Designing a minibinder against a TonB C-terminal domain

The surface this binder covers is formed by neighbouring helices and an exposed strand, with hydrophobic side chains lying among charged ones. It belongs to a TonB C-terminal domain-containing protein from Pseudoxanthomonas, and the sequence shown may be just one domain of that protein.

Target: MLTLLLFTGMAYAGDDFDARVARATKVERSSPVGREYLMQEFMPETDEAFEKAHGDCSSQGQKGTTEKFTTVFDIDATGNIVNVAVAEKEQSNYTRCYAERITKIKAPPPPESFAKKGFPVVIQGTYQIR

Starting binder, 73 residues: MKELDFENMNIFNIALFLRMNGYEVEFFDDEEDLGVDEDEIPLASDIYKYLRAGEITPGQVFENSKDRYVRIV

Co-folded model of the target and the binder:
Amino acid sequence: MLTLLLFTGMAYAGDDFDARVARATKVERSSPVGREYLMQEFMPETDEAFEKAHGDCSSQGQKGTTEKFTTVFDIDATGNIVNVAVAEKEQSNYTRCYAERITKIKAPPPPESFAKKGFPVVIQGTYQIR
Amino acid sequence: MKELDFENMNIFNIALFLRMNGYEVEFFDDEEDLGVDEDEIPLASDIYKYLRAGEITPGQVFENSKDRYVRIV
């Protein structure tokens, strides 16, 4: 009857990043308060900063290649971007640069219902390095 | 809720908005990867029109003012 223990151990070892992606996805699709924050406060206030982070980092990639990235982070109660993580298989000069640069971006404080755990955000994409 | 102004919005936020509405997207900053005529690509400022009309389908592309593109998967 040790099969159950093995599954439990394996699940905890591998799930933190995926669980954070899933939580962020649920908020962006199903939380009315979260969706309002994203559309009315986060996106307008951070737009230029995220564009700058991408532009600063795009020269870090190997030209002629496609960079996939899934980045998850939390916005804490005061608007700081914390706990930035990139999918393990997507670690690159670009994704390390991007993760570092976005930690410097200040977002509007998220709704109070997210204060304890932080407001989760996921950014996913595929882009070609020029 | 006020509509977002996508024309000058960065492509990650445009993609995030589309994901919020149930779509999966990819983005790129090179028209060459599209394989379509640039004149046939609707502007990101038209996203609300397409969304309200129910006309967003896989393969649909939108372009922002910074020559960045999203494509619905």

Every structure and binding outcome here is computed, and none is measured by experiment. Each trial alters the binder and is compared with the current lead, the best design up to that point.

What happens with F to M at position 12, in the binder's first helix?

Prediction: The substitution is predicted to improve binding. F12 rests against target H54, F69, Y98 and I123, whereas methionine keeps I123 and trades the others for F50. Binder F27 also gains contact with target Q124. A flexible hydrophobic chain may fit this aromatic patch more comfortably than a rigid ring. M12 is carried forward.

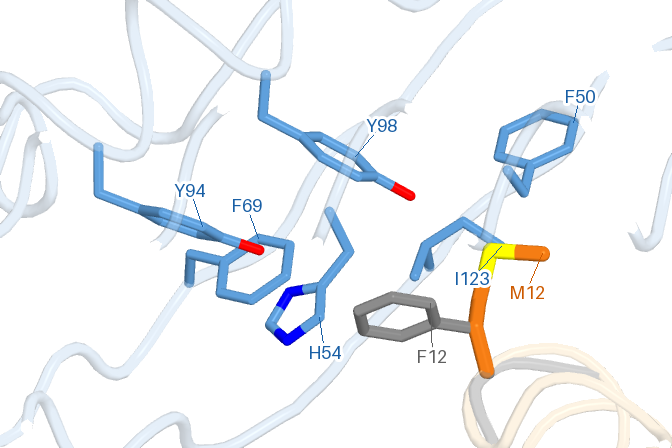
F to M at position 12 near target F50, H54, F69, Y98 and I123, with the old side chain gray, the new one orange and target residues blue. Throughout, dashed lines are the polar contacts of just the one model drawn; the discussion ignores those that don't recur across predictions.

How about F to Q at position 27, in the binder's first strand?

Prediction: Predicted affinity increases. F27 lies against target F69, Q124 and G125 and pairs its backbone with T126. Glutamine instead hydrogen bonds to the backbone of Q124, suggesting that this strand suits a polar partner. Other contacts shift too: binder L4 reaches target P44, binder D29 meets Q128, and binder R19 bonds to the V122 backbone while losing a bond to T25. Q27 joins the current lead.

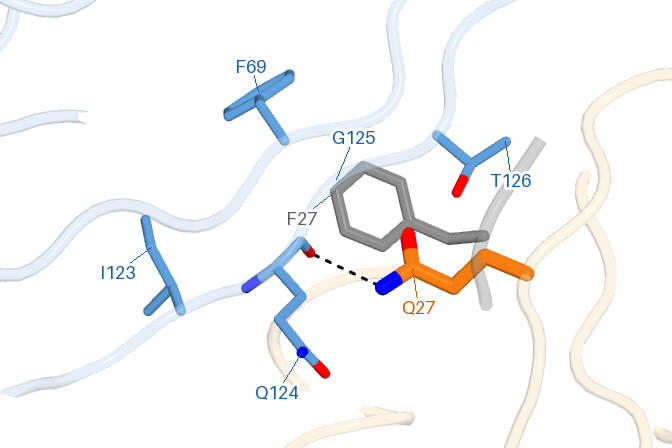
F to Q at position 27, with target F69, Q124, G125 and T126.

What follows from N to G at position 13 with R to Q at position 19, both in the first helix?

Prediction: Together they are predicted to impair binding. Glycine gives up the hydrogen bond from N13 to target D47 and most of its packing on M43. Q19 still bonds to target E28 and V122, but cannot form arginine's salt bridge with E28. Either loss could matter, and neither substitution is kept.

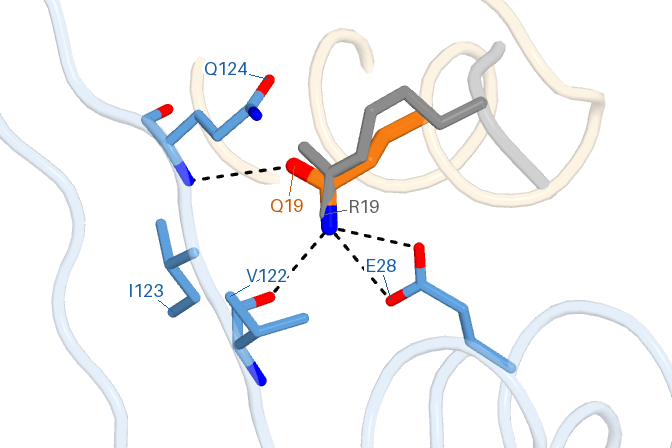
R to Q at position 19, with target E28, V122 and Q124.

What does F to L at position 17, in the same helix, do?

Prediction: Predicted affinity decreases sharply. F17 packs against target M39, but the leucine variant cannot be placed reliably on the target, so its contacts offer no explanation. Being hydrophobic is apparently not enough here, and F17 stays.

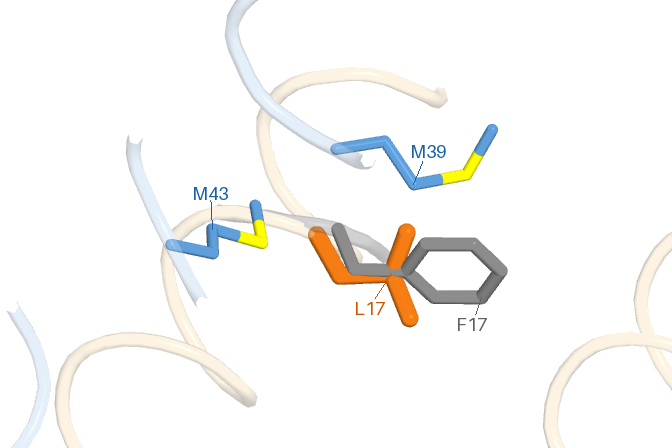
F to L at position 17, with target M39 and M43.

And N to S at position 10, in the loop before that helix?

Prediction: Predicted affinity is essentially unchanged. Serine preserves two hydrogen bonds to target D47 and the packing on E51, though it loses asparagine's bond to the D47 backbone. A smaller polar group seems adequate, but the current lead is not replaced.

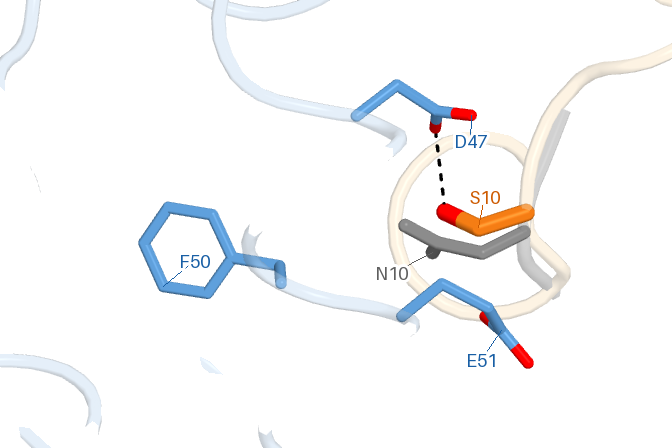
N to S at position 10, with target D47, F50 and E51.

Suppose N to S at position 10 comes with F to L at position 6, in the same loop?

Prediction: This pair is predicted to improve binding. S10 makes the same contacts as before, and neither residue at position 6 touches the target consistently. Binder M9, however, gains packing on target M43. Since serine alone is neutral, leucine appears to make the difference, at least alongside S10, perhaps by letting the loop settle differently. Both substitutions enter the current lead.

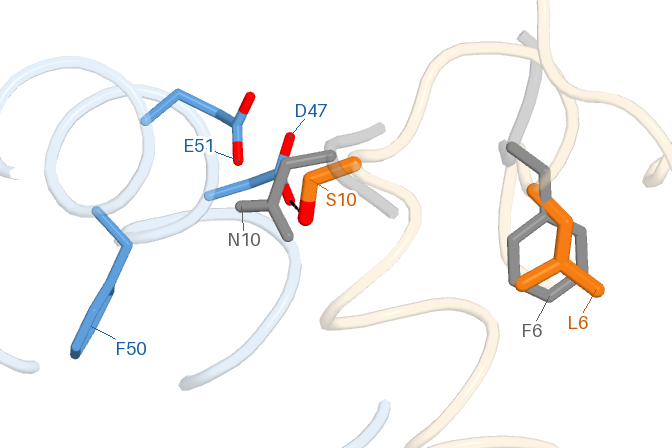
N to S at position 10 and F to L at position 6, with target D47, F50 and E51.

What comes of R to P at position 19 with Y to W at position 48, in the second helix?

Prediction: A large decrease in predicted affinity results. R19 engages target E28, R29 and V122, while Y48 only grazes M39; the variant yields no dependable arrangement on the target. Proline removes a charge and tends to disrupt helices, making it a plausible cause, though tryptophan's share is unknown. Both are discarded.

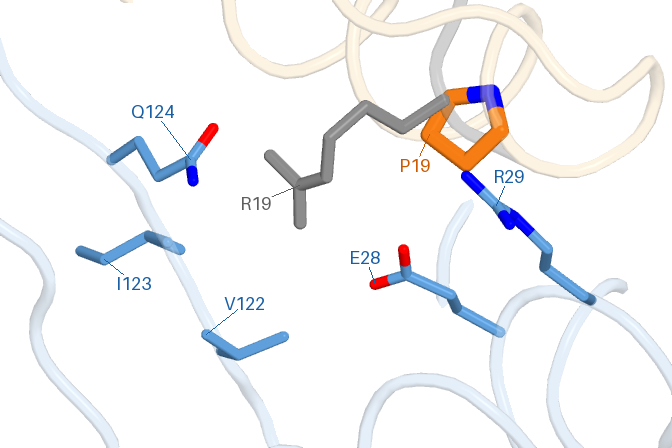
R to P at position 19, overlaid on the earlier design's pose, with target E28, R29 and V122.

How does the binder fare with M to K at position 9, in the loop before the first helix?

Prediction: Lysine is predicted to impair binding severely. M9 lies against target M43 and D47, whereas K9 only brushes D47 and forms no salt bridge. Binder L4 also loses target P44. A charged tip probably makes a poor replacement for methionine's hydrophobic contact, so M9 remains.

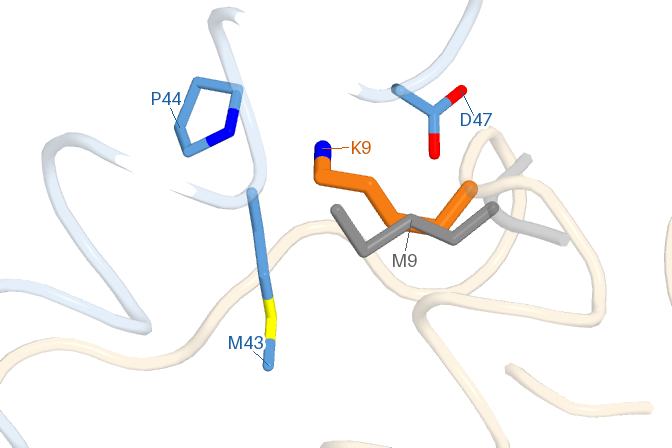
M to K at position 9, with target M43, P44 and D47.

What about S to A at position 65, in a loop late in the binder chain?

Prediction: Predicted affinity holds about level. Neither side chain makes lasting contact with the target, so removing the hydroxyl presumably costs the interface little. The current lead keeps S65.

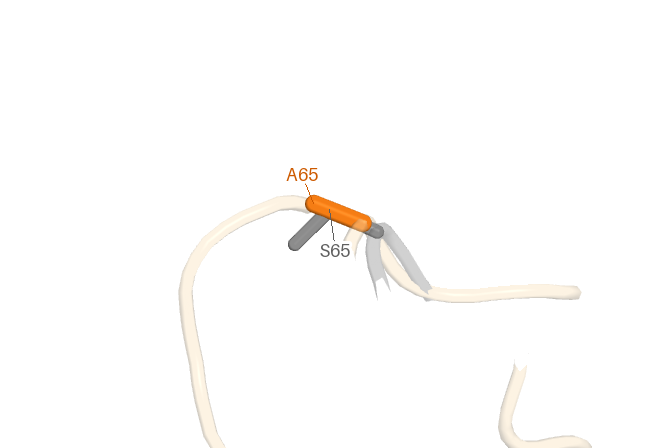
S to A at position 65, with no target residue near enough to draw.

What is the effect of F to H at position 17 plus D to A at loop position 30?

Prediction: Predicted affinity decreases steeply. Histidine still touches target M39, and position 30 is marginal before and after, skimming R130. Elsewhere, binder M1 loses target E36, K2 loses its bond to Q40, and M12 shifts from F50 to F69 and Y98. The more polar ring may seat the binder differently, but the two effects cannot be separated. Neither substitution is retained.

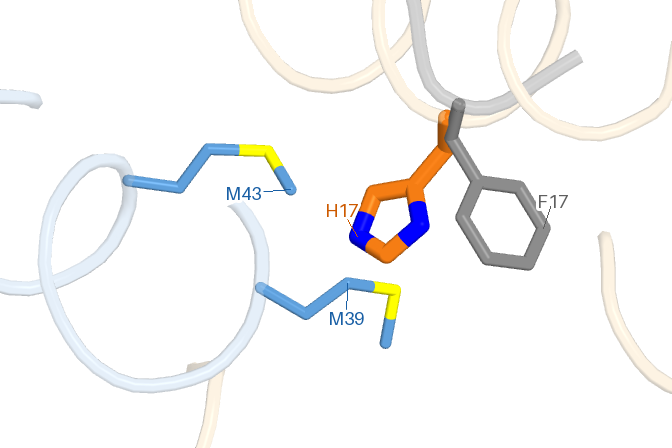
F to H at position 17, with target M39 and M43.

Where does M to R at position 9 take us?

Prediction: Arginine is predicted to impair binding. It loses methionine's packing on target M43 and makes only glancing contact with P44 and D47. The penalty is smaller than with lysine, but again a positive charge finds no salt bridge to D47. Hydrophobic packing seems more useful here, and M9 stays.

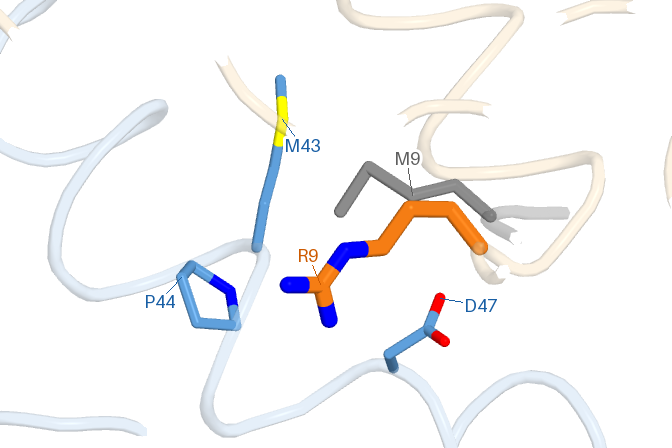
M to R at position 9, with target M43, P44 and D47.

What if F to W at position 17 accompanies R to E at position 68, in the third strand?

Prediction: Predicted affinity decreases. Tryptophan maintains the packing on target M39. R68 has no stable target contact in the current lead, but E68 puts a negative charge near target E51. Repulsion, the bulkier ring or both could be responsible, and the pair is dropped.

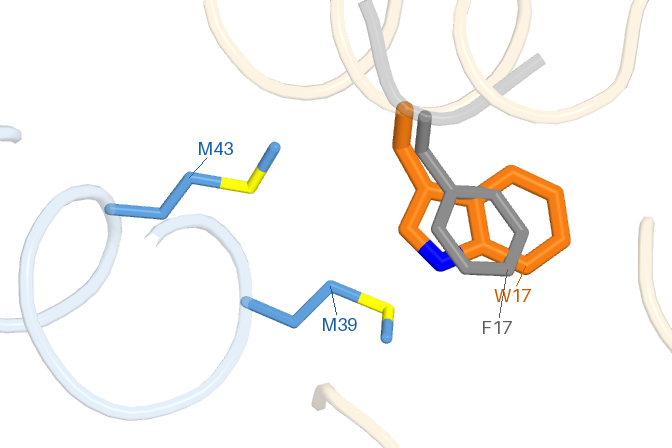
F to W at position 17, with target M39 and M43.

Now consider G to P at position 22 with E to V at position 24, in the loop after the first helix: what happens?

Prediction: The combination is predicted to impair binding greatly. G22 sits at the fringe of target R29, and E24 forms a salt bridge with it. No trustworthy complex emerges for the variant. Valine cannot make that bridge, and proline may forbid a turn that glycine allows. Neither is carried forward.

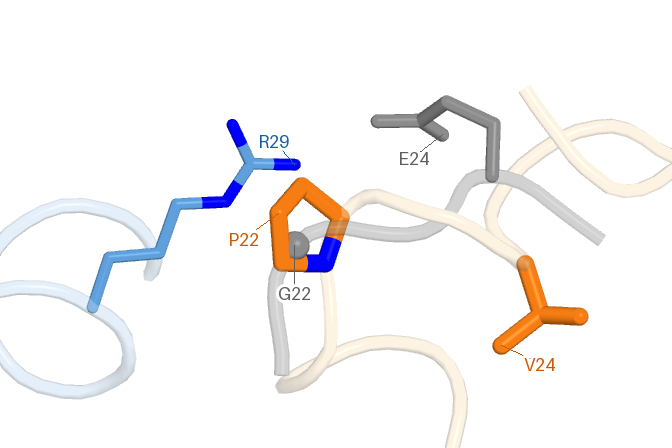
E to V at position 24 and G to P at position 22, with target R29.

What should we expect from M to E at position 20, in the first helix?

Prediction: There is a large decrease in predicted affinity. M20 nestles among target E28, R35, L38 and M39, and its backbone bonds to R35. Glutamate loses L38 and that bond while bringing its charge close to E28. Lost hydrophobic packing, with repulsion added, is a likely explanation. M20 is kept.

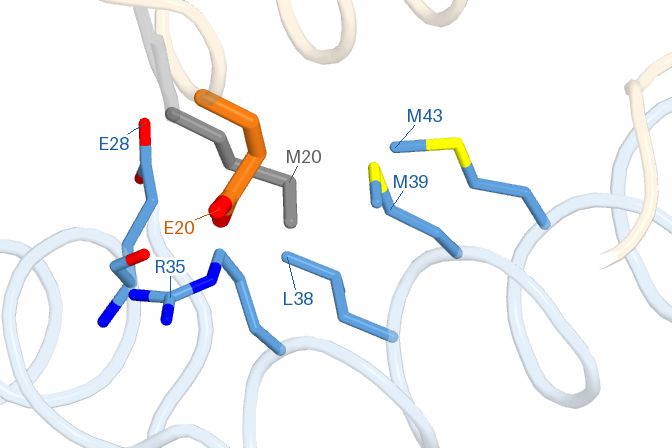
M to E at position 20, with target E28, R35, L38 and M39.

What about D to E at position 29, in the loop after the first strand?

Prediction: Little changes in predicted affinity. Both acids touch target Q128 and hydrogen bond to its backbone. The longer glutamate adds packing on Y127 and a backbone bond to R130, yet these extra contacts bring no clear benefit. D29 stays in the current lead.

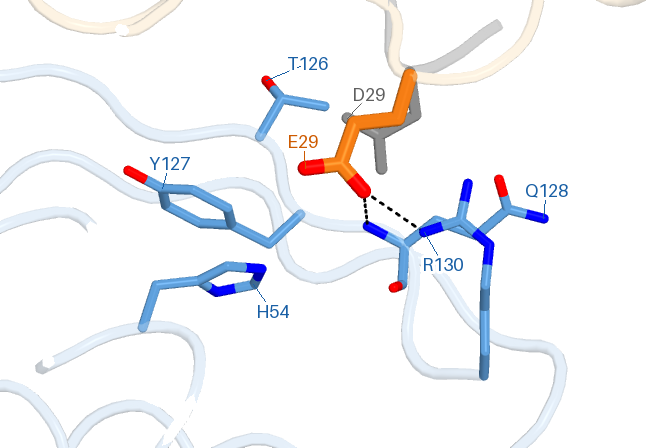
D to E at position 29, with target Y127, Q128 and R130.

How does E to M at position 24 turn out?

Prediction: Predicted affinity stays about the same. The salt bridge to target R29 disappears, while binder D29 gains one with target R130, which may compensate. The E24 bridge thus looks dispensable, hinting that its loss alone does not explain the earlier result with P22 and V24. The current lead is unchanged.

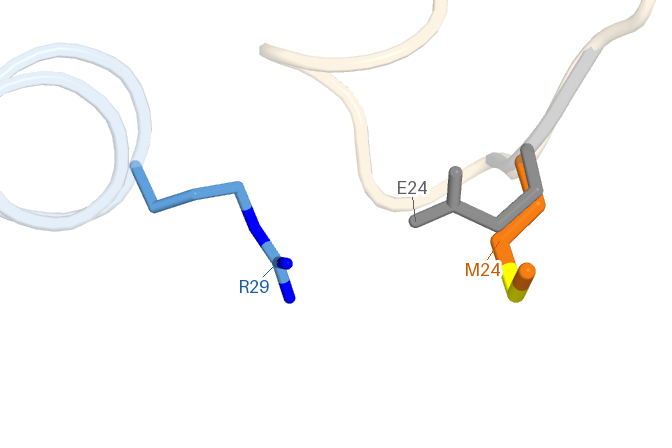
E to M at position 24, with target R29.

What happens with M to Q at position 20?

Prediction: Glutamine is predicted to impair binding heavily. It retains target M39 and the backbone bond to R35, but no longer packs against E28, R35 or L38. Because this neutral side chain also fares badly, charge alone is unlikely to explain the glutamate result. The pocket seems to need hydrophobic filling, and M20 remains.

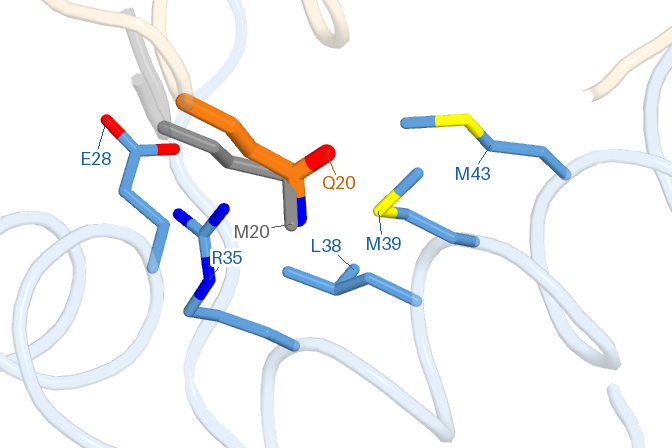
M to Q at position 20, with target E28, R35, L38 and M39.

And M to E at position 9 together with R to K at position 19?

Prediction: Predicted affinity decreases greatly. E9 abandons the packing on target M43 and sets a like charge beside D47. K19 preserves the salt bridge to target E28 but loses arginine's hydrogen bonds with R29 and V122. The result fits the other charged residues at position 9, though lysine may contribute. Both are set aside.

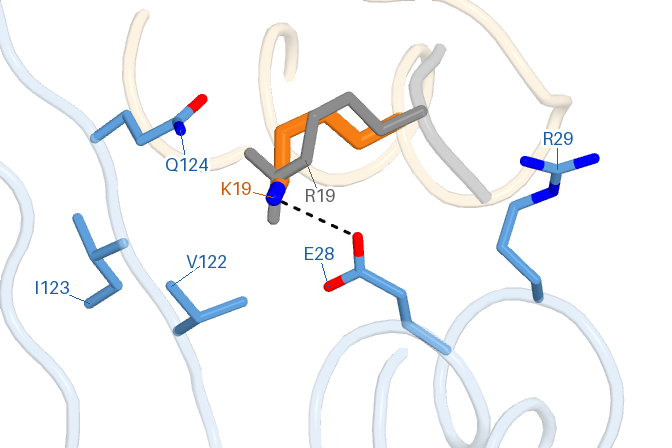
R to K at position 19, with target E28, R29 and V122.

What does F to N at position 17 bring?

Prediction: It is predicted to impair binding by a wide margin. Asparagine only skims target M39 and M43, and binder L4 and D29 shift their contacts. Taken with the leucine result, this suggests that phenylalanine's size and shape help seat the helix on M39. F17 is retained.

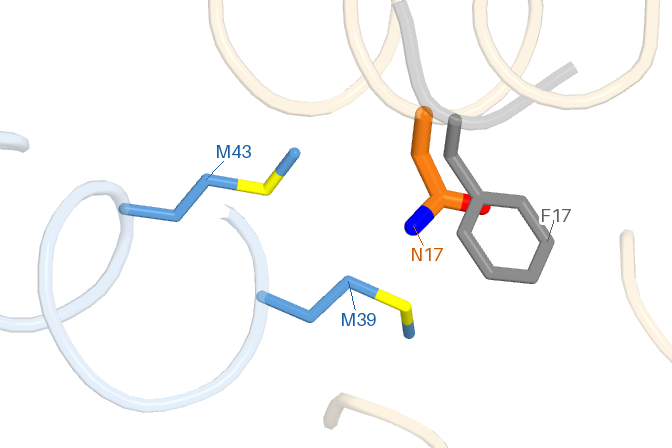
F to N at position 17, with target M39 and M43.

The best design overall comes from the sixth trial and carries F to L at position 6, N to S at position 10, F to M at position 12 and F to Q at position 27. Its predicted affinity is far higher than that of the starting binder, and its interface is modelled with confidence.

Final binder: MKELDLENMSIMNIALFLRMNGYEVEQFDDEEDLGVDEDEIPLASDIYKYLRAGEITPGQVFENSKDRYVRIV

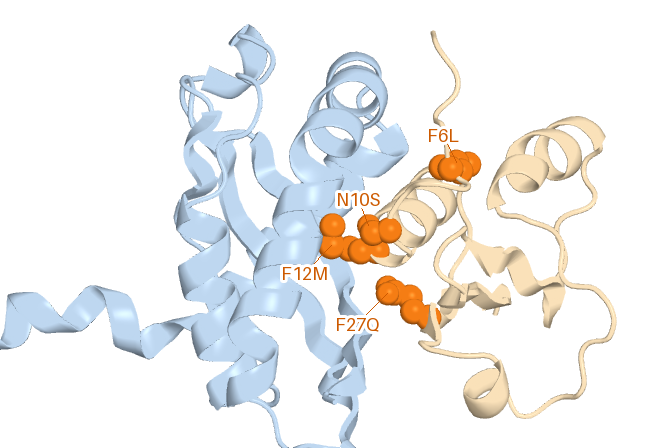
The whole final complex, with the target pale blue, the binder pale orange and side chains that differ from the start as orange spheres.

What, then, does this target want? The predictions favor a hydrophobic centre: binder M9 on target M43, F17 on M39, and M20 against L38 and M39. Binder L4 and L16 add to this packing, though neither is varied. Methionine is preferred to phenylalanine at position 12, beside target F50 and I123, and leucine at position 6 seems to help indirectly when paired with S10.

Around that centre, the predictions favor polar partners: serine or asparagine at binder position 10 for target D47, and glutamine at 27 for the Q124 backbone. Binder N13, bonded to D47, and R19, paired with E28, look worth keeping, although they change only in paired substitutions. Positions 24, 29 and 65 tolerate the single replacements tried.

The predictions argue against charge at position 9, polar residues at 20, and leucine or asparagine at 17. Less certainly, since these come with other substitutions, they discourage histidine or tryptophan at 17, proline at 19 or 22, and an acid at 68 facing target E51.